Interviewer: The target is a domain of unknown function (DUF) from Eubacteriales, based on an E. rectale gene description.

Its sequence is: MKSGLKYLEKNLCDSIFEMMLKLGESHNRSICIYYTPELAAYLTGTDVNDVAEKLILFKAFVKERLGNIDIEAASDNRYGIRVYSDGIDKIMKSNPRRLFLKKLIEVIRKRDCGIERIKEIFAEESTDFVCEEIDDSEFQYVIYFKDENIDEYKYCFTFDVMGSYYHRLIDYDYEHLIHDGCGLKH

The starting minibinder is: MRRQTYEARFLEDLDGGRWYPVRLVERDGTVYAYIDYDGTLANPEAMPFSEDNRVDAAKLEVRLVIE

Backbone model:
Amino acid sequence: MKSGLKYLEKNLCDSIFEMMLKLGESHNRSICIYYTPELAAYLTGTDVNDVAEKLILFKAFVKERLGNIDIEAASDNRYGIRVYSDGIDKIMKSNPRRLFLKKLIEVIRKRDCGIERIKEIFAEESTDFVCEEIDDSEFQYVIYFKDENIDEYKYCFTFDVMGSYYHRLIDYDYEHLIHDGCGLKH
Amino acid sequence: MRRQTYEARFLEDLDGGRWYPVRLVERDGTVYAYIDYDGTLANPEAMPFSEDNRVDAAKLEVRLVIE
């Protein structure tokens, strides 16, 4: 199990980076990413009842790299992690997956995007990837690189009249997804 | 089951800062949010894709909720 404050930081930074690419411009003054207590516990390697305390430590842990951040408790049993403009700027300067993600996000915006075009984007980064059809109520395909050093996430895609969208999942989320929806999609 | 949801609220506090589930879509260089005003959308396939439901994302604060 990959866990600890550095894995929460990685997930947070990757999520903000991806969101900023999807928004097309850098005019948010802050961004908040919300986590369930269970996901935050998994990422930090702590008991769910200790997540609030662990997040206080996280604030100090990232201060030099991301500047000041704020932890927000939501009324629906979630924790928000808010990163401000200076932290966002630092996040946007350094992500080794920038070219891959830019290509991916640009392609899924097109109404005629299909799974074969997405596979071409993955193949440009590495031909050693998996693409499997999944039986799920929302997602039709999962694609991921076999070499986690390229990109460790599993990408679940769906297609509709507006184009494509995806969720970028860690193994914990993907395992829960496929456990709930095994079988052929109809 | 959804793992990630974008939510948005109006910058001009028109609804007391209420957050709505959204689908982000780009058209002609502009990012739009298709807003689920009823708050019932657990599946984006159920969202009515109407021009009446879309708002320029520049008018919104957007957040990501990871479940």
């Amino acid at each position: 199990m990959k866990s600890g404050l550095k894995y929460l930081e990685k997930n947070l930074c990757d999520s903000i980076f991806e969101m900023m690419l999807k928004l097309g411009e850098s005019h948010n003054r802050s961004i908040c990413i919300y986590y369930t207590p269970e996901l935050a516990a998994y990422l930090t390697g702590t008991d769910v009842n200790d997540v609030a305390e662990k997040l206080i430590l996280f604030k100090a842990f990232v201060k030099e790299r991301l500047g000041n951040i704020d932890i927000e408790a939501a009324s629906d049993n979630r924790y928000g992690i808010r990163v401000y403009s200076d932290g966002i700027d630092k996040i946007m300067k350094s992500n080794p997956r920038r070219l891959f993600l830019k290509k991916l996000i640009e392609v899924i915006r097109k109404r005629d995007c299909g799974i074969e075009r997405i596979k071409e984007i993955f193949a440009e980064e590495s031909t050693d990837f998996v693409c499997e059809e999944i039986d799920d109520s929302e997602f039709q395909y999962v694609i991921y690189f076999k070499d986690e050093n390229i990109d460790e996430y599993k990408y679940c895609f769906t297609f509709d009249v507006m184009g494509s969208y995806y969720h970028r999942l860690i193994d914990y989320d993907y395992e829960h997804l496929i456990h709930d929806g095994c079988g052929l999609k109809h | 089951m959804r793992r990630q949801t974008y939510e948005a609220r109006f910058l001009e506090d028109l609804d007391g800062g209420r957050w709505y589930p959204v689908r982000l879509v780009e058209r002609d260089g502009t990012v739009y949010a298709y807003i689920d005003y009823d708050g019932t959308l657990a599946n984006p396939e159920a969202m009515p894709f109407s021009e009446d439901n879309r708002v320029d994302a520049a008018k919104l604060e957007v957040r990501l909720v990871i479940e």

Designer: All structures and effects here are computed, not measured, with each outcome drawn from comparing predicted interfaces.

Interviewer: What does R63E do to the binder?

Designer: It is predicted to be very harmful. R63, on the binder's fifth strand, lies against the target's Y34 and hydrogen-bonds to it. With a shorter, oppositely charged glutamate there, the binder has no reliable placement, so we keep the starting sequence as the working design.

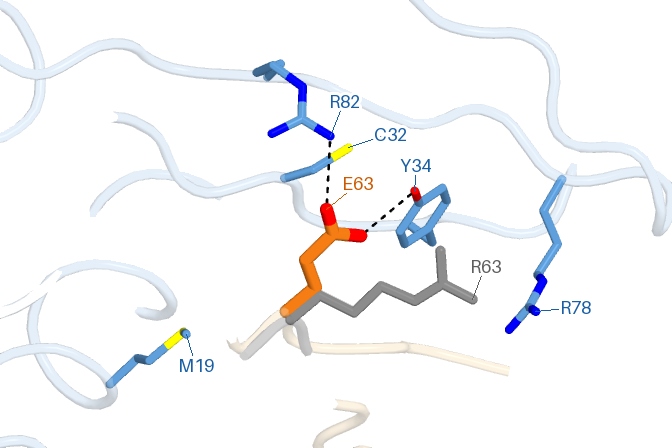
R63E near target M19, C32, Y34, R78 and R82, with the old side chain gray, the new one orange and target residues blue. Throughout, dashed lines are the polar contacts of just the one model drawn; the text goes by what most predictions agree on, which may be fewer bonds.

Interviewer: What about V62A, next door?

Designer: That variant ranks far lower. V62 rests on M19 and L23, hydrophobic residues of a target helix, and with alanine the predicted complex becomes uncertain. A lone methyl group probably covers too little of that patch.

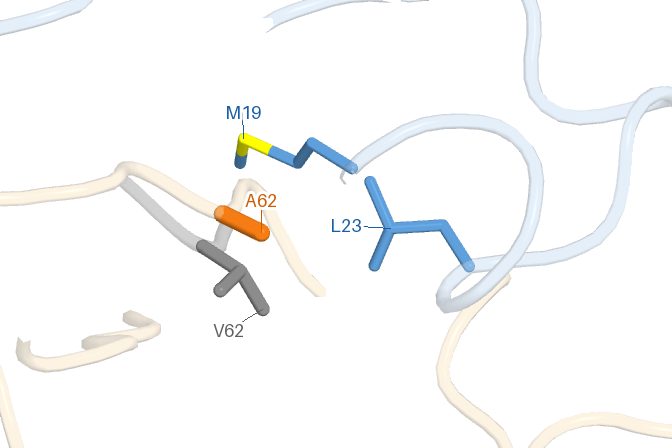
V62A with target M19 and L23.

Interviewer: And R2V/Q4I, near the N-terminus?

Designer: The pair is predicted to be harmful. The binder's R2 only grazes target E138 and H167, but Q4, on the first strand, packs against H167 and hydrogen-bonds with it and with the R168 backbone. The variant has no dependable binding mode. Isoleucine cannot make side-chain hydrogen bonds, which may matter, though either substitution could be responsible.

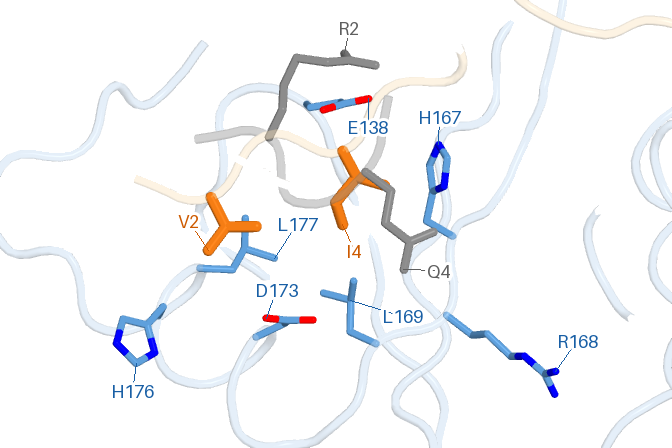
R2V/Q4I with target residues including E138, H167 and R168.

Interviewer: How does E26N/P44T fare?

Designer: It ranks far lower. E26, on the binder's second strand, leans on target R109, while P44 sits in a loop at the fringe of E138 and Y165. The variant cannot be placed with confidence. It gives up both a negative charge beside an arginine and a proline that may stiffen the loop, and I cannot separate those effects.

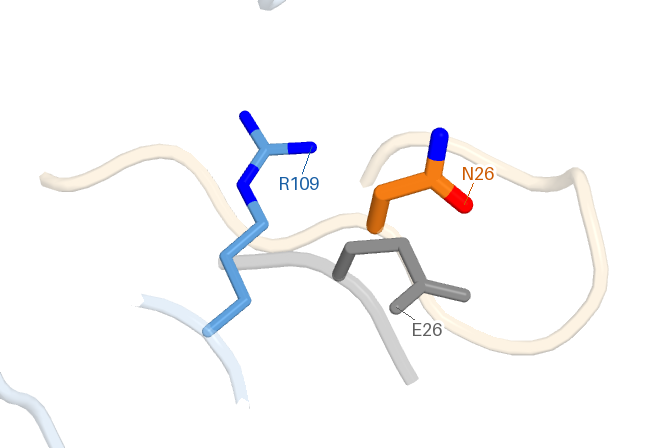
E26N with target R109.

Interviewer: What happens with R27E/I66R?

Designer: This is predicted to be very helpful, and it becomes the working design. The binder's R27 hydrogen-bonded to the target backbone at R109 and M162, but sat near the positive R111. Glutamate removes that repulsion without making a lasting contact of its own.

On the fifth strand, I66 packed against target I33, Y35 and L39. Arginine gives up I33 but keeps the rest, along with backbone pairing to target Y34. It adds a backbone hydrogen bond with R78 and a salt bridge to D173. Its long stem can serve as a hydrophobic surface while its tip reaches the acid, though either substitution could contribute to the gain.

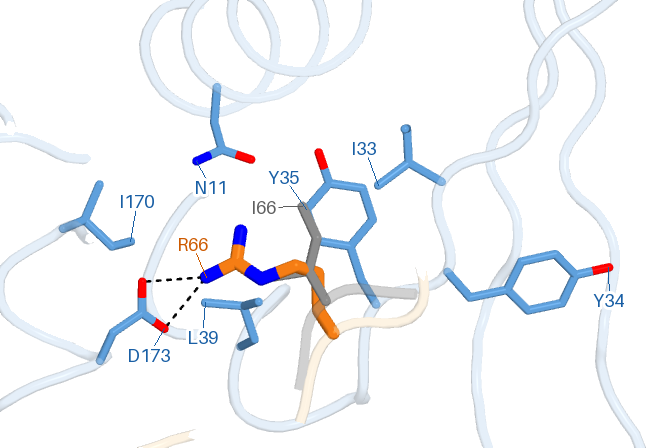
I66R with target I33, Y34, Y35, L39 and D173.

Interviewer: With those in place, what does V65S do?

Designer: The prediction is that it is very harmful. The binder's V65 packs against target Y34 and R78, and serine leaves the docking unresolved. Valine favors strands and offers a nonpolar surface, and small, polar serine probably falls short on both.

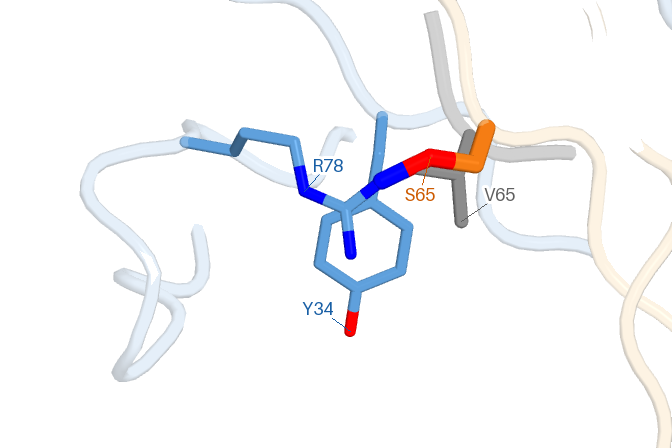
V65S with target Y34 and R78.

Interviewer: And K59E/R66I?

Designer: It ranks far below the working design. Binder position 59, in a loop, has no persistent target contact with either residue. Isoleucine at 66 keeps the backbone pairing and regains target I33, but loses Y35, the R78 hydrogen bond and the D173 salt bridge. That suggests the arginine is useful, although the charge reversal at 59 could also cost something.

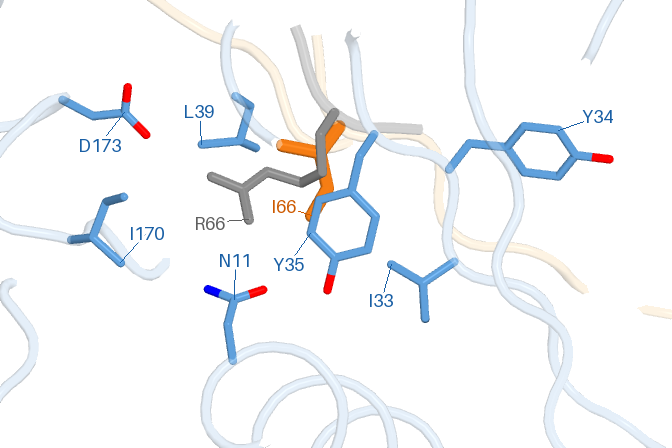
R66I with target I33, Y34, Y35, L39 and D173.

Interviewer: What about R23E, on the second strand?

Designer: It is predicted to be very harmful. In the working design, R23 only brushes the target from M162 to Y165. Glutamate packs on Y165 and hydrogen-bonds to H167, but also comes close to the negative E138. That repulsion may outweigh the gains, including a new salt bridge from binder R2 to E138.

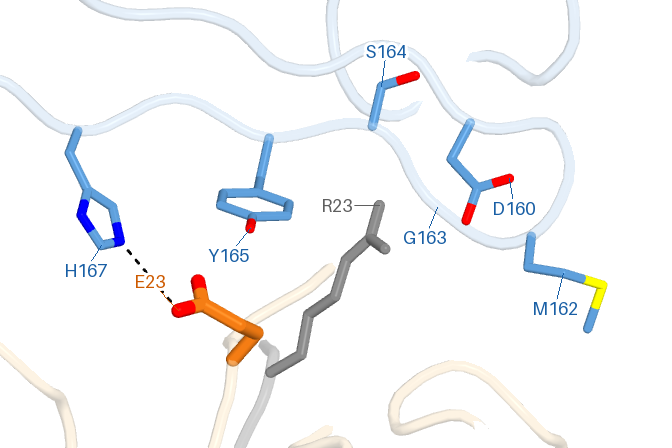
R23E with target D160, M162, Y165 and H167.

Interviewer: How does V62T/R66I compare?

Designer: This variant ranks lower. Threonine, about the size of valine, still touches target M19 and L23 and adds a backbone hydrogen bond with N28. Isoleucine packs on I33, Y35 and L39 but again lacks the links to R78 and D173. Their loss could explain the drop, as could a hydroxyl group on a hydrophobic patch.

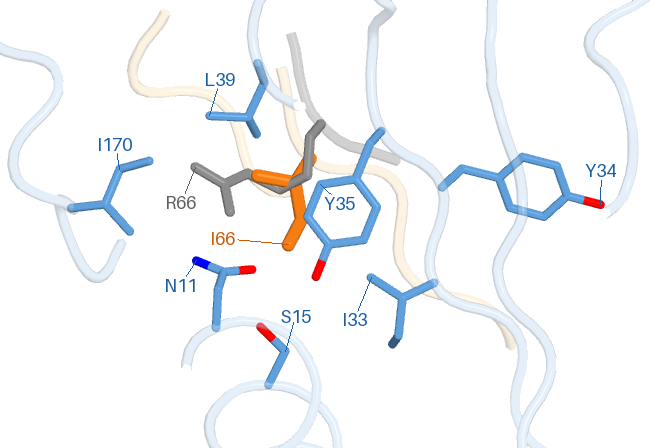
R66I with target I33, Y34, Y35 and L39.

Interviewer: And R66N by itself?

Designer: That is predicted to be harmful. Asparagine keeps the backbone pairing with target Y34, adds a hydrogen bond to that backbone and still touches L39. It loses Y35, R78 and D173, and a new salt bridge from binder R2 to D173 does not make up the difference. As the only substitution, it gives direct support to arginine here, probably for its length and charge.

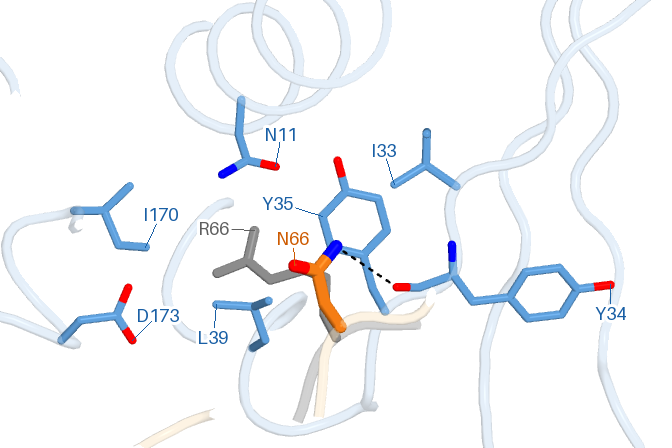
R66N with target Y34, Y35, L39 and D173.

Interviewer: What comes of Q4N/E61F?

Designer: The variant ranks far lower. The binder's Q4 was packing on target H167 and hydrogen-bonding to D173 and the R168 backbone. Asparagine, one carbon shorter, hardly reaches H167 or R168. Phenylalanine at 61 gives up the salt bridge to target R82 and finds no stable partner. The binder also shifts, with its L64 losing backbone pairing to C32 and its R66 losing L39 and R78. Either substitution might start that slippage.

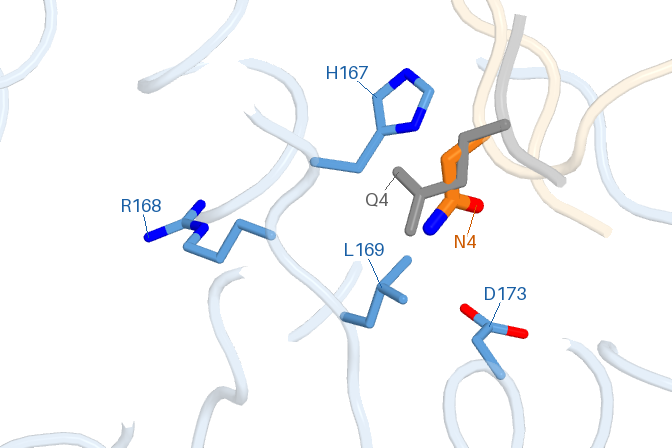
Q4N with target H167, R168, L169 and D173.

Interviewer: What does V62F do?

Designer: It is predicted to be helpful, and joins R27E and I66R in the working design. Phenylalanine keeps valine's contacts with target M19 and L23 and extends to H27. Elsewhere, binder N43 gains packing on Y165, while V65 loses it on target Y34. Taken with the alanine result, this suggests the patch rewards broader hydrophobic coverage.

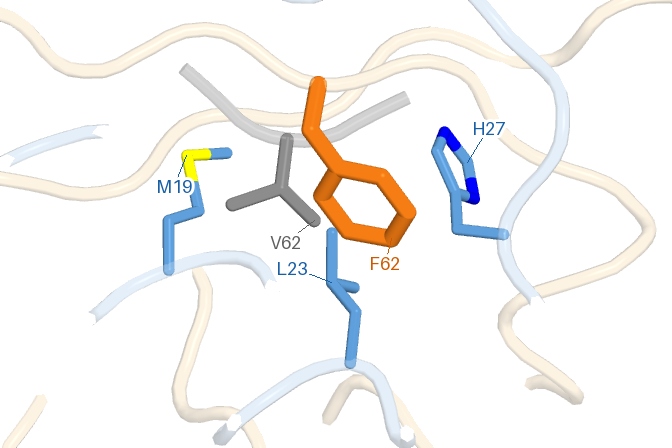
V62F with target M19, L23 and H27.

Interviewer: On that background, how does E45D/R63E do?

Designer: It ranks far lower. The binder's E45, in a loop, rested on target Y165, and the shorter aspartate loses that contact. R63 was packing on target C32 and Y34. Glutamate keeps Y34, hydrogen-bonds to it and forms a salt bridge with R82, but lets go of C32. Farther away, binder M1 leaves F139 and L169, so the damage may extend beyond the substituted sites.

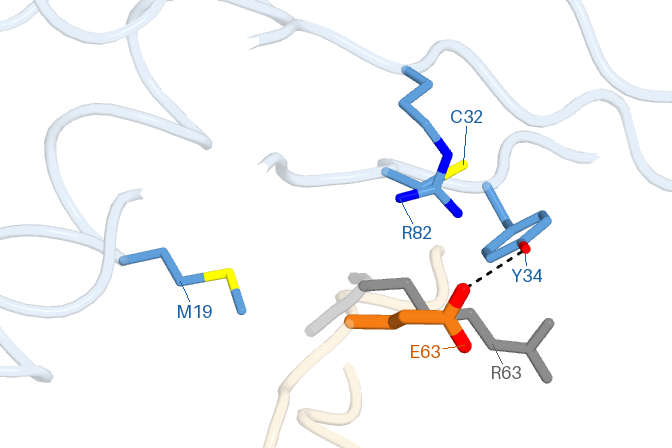
R63E with target M19, C32, Y34 and R82.

Interviewer: And R63E alone, with F62 present?

Designer: It is predicted to be very harmful, even without E45D. Locally, glutamate looks attractive: it packs on target C32 and Y34, hydrogen-bonds to Y34 and pairs with R82. But the binder moves, and its M1, L11 and V31 lose target L169, R29 and L23 respectively. The new salt bridge may come at the expense of the overall fit.

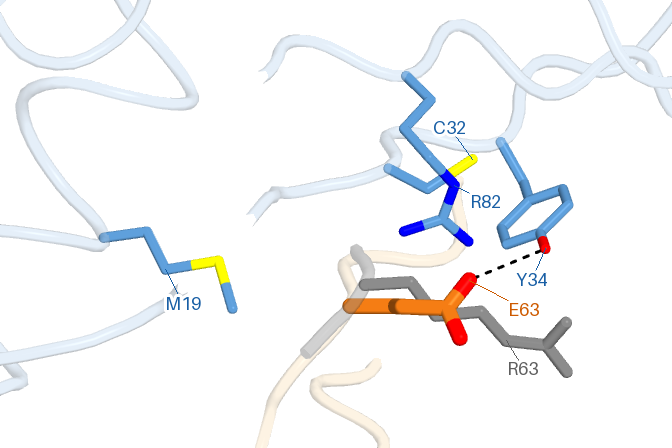
R63E beside target C32, Y34 and R82.

Interviewer: What if the substitutions are A42D/R63E?

Designer: That also ranks far lower. Binder position 42, in a loop, stays clear of steady contact either way. E63 keeps the packing on target C32 and Y34 and hydrogen-bonds to Y34, this time without the R82 salt bridge. Binder M1 again loses F139 and L169. R63E is enough for a large drop by itself, although its local contacts do not show why.

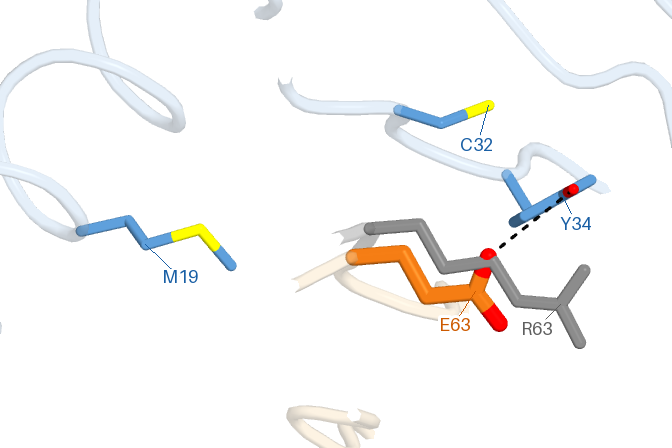
R63E with target M19, C32 and Y34.

Interviewer: How about L41V/E67L?

Designer: The pair is predicted to be harmful. Neither residue at binder loop position 41 engages the target consistently. The C-terminal E67 skims target T36, L39, R78 and Y172, while leucine skims only T36 and R78. At the other end of the binder, M1 loses F139 and L169, and Q4 trades the R168 backbone for H167. The slight local changes do not explain the result well.

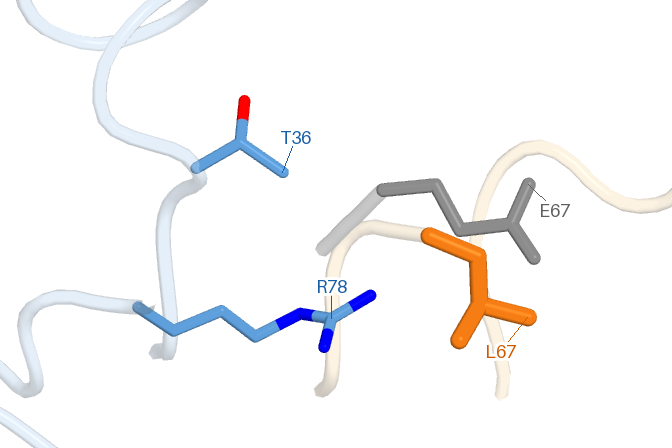
E67L with target T36 and R78.

Interviewer: What does E67R do?

Designer: It ranks far lower. Arginine also makes only glancing contact with target T36 and R78, but it brings a positive charge toward R78 where there was a negative one, which may be unfavorable. Binder E27 gains a salt bridge to R111, while M1 loses F139 and L169 and R2 loses Y172.

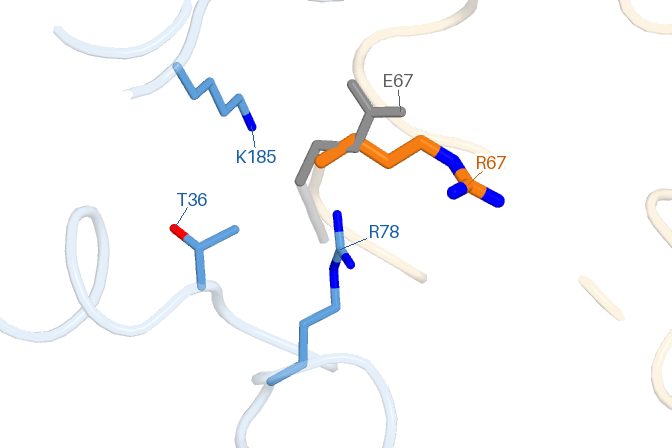
E67R with target T36, R78 and K185.

Interviewer: And E67L by itself?

Designer: It is predicted to be harmful, so the earlier drop does not require L41V. Leucine again only grazes target T36 and R78, while binder Q4 loses the R168 backbone and N43 loses its hydrogen bonds to E138 and Y165. A neutral residue costing less than a positive one fits a preference for negative charge here, but that is an inference, since E67 shows no salt bridge.

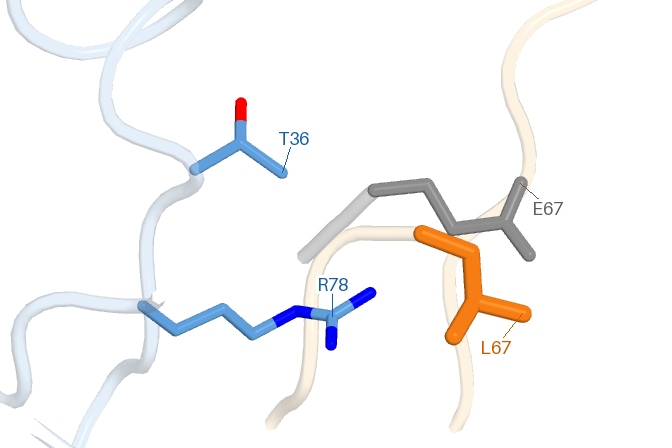
E67L beside target T36 and R78.

Interviewer: Which design comes out best overall?

Designer: The one carrying R27E/V62F/I66R, which ranks far higher than the start and has a confidently predicted interface.

Its sequence is: MRRQTYEARFLEDLDGGRWYPVRLVEEDGTVYAYIDYDGTLANPEAMPFSEDNRVDAAKLEFRLVRE

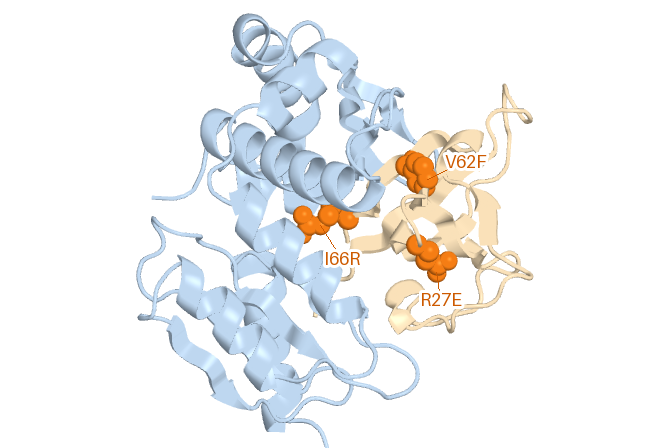
The whole final complex, with the target pale blue, the binder pale orange and side chains that differ from the start as orange spheres.

Interviewer: What does this target want from a binder?

Designer: The predictions favor a strand that pairs with the target backbone at C32 and Y34, here through binder L64 and R66. Along it, they favor a large hydrophobic residue at 62 covering target M19, L23 and H27, arginine at 63 over C32 and Y34, and valine at 65 against R78. At 66 they favor arginine, which lies along Y35 and L39 and reaches D173. Glutamate is preferred at 67, despite its light contact.

Away from that strand, the binder's N-terminus and the loop around N43 meet the target near E138 and Y165 to L177. Keeping Q4, E26 and E61 and using glutamate at 27 is consistent with the predictions, though each was changed only alongside another residue.

The predictions argue against alanine at 62, serine at 65, asparagine at 66, leucine or arginine at 67, and glutamate at 23 or 63. An added hydrogen bond or salt bridge is not enough to make a design rank higher, so each one has to be weighed against what the rest of the interface loses.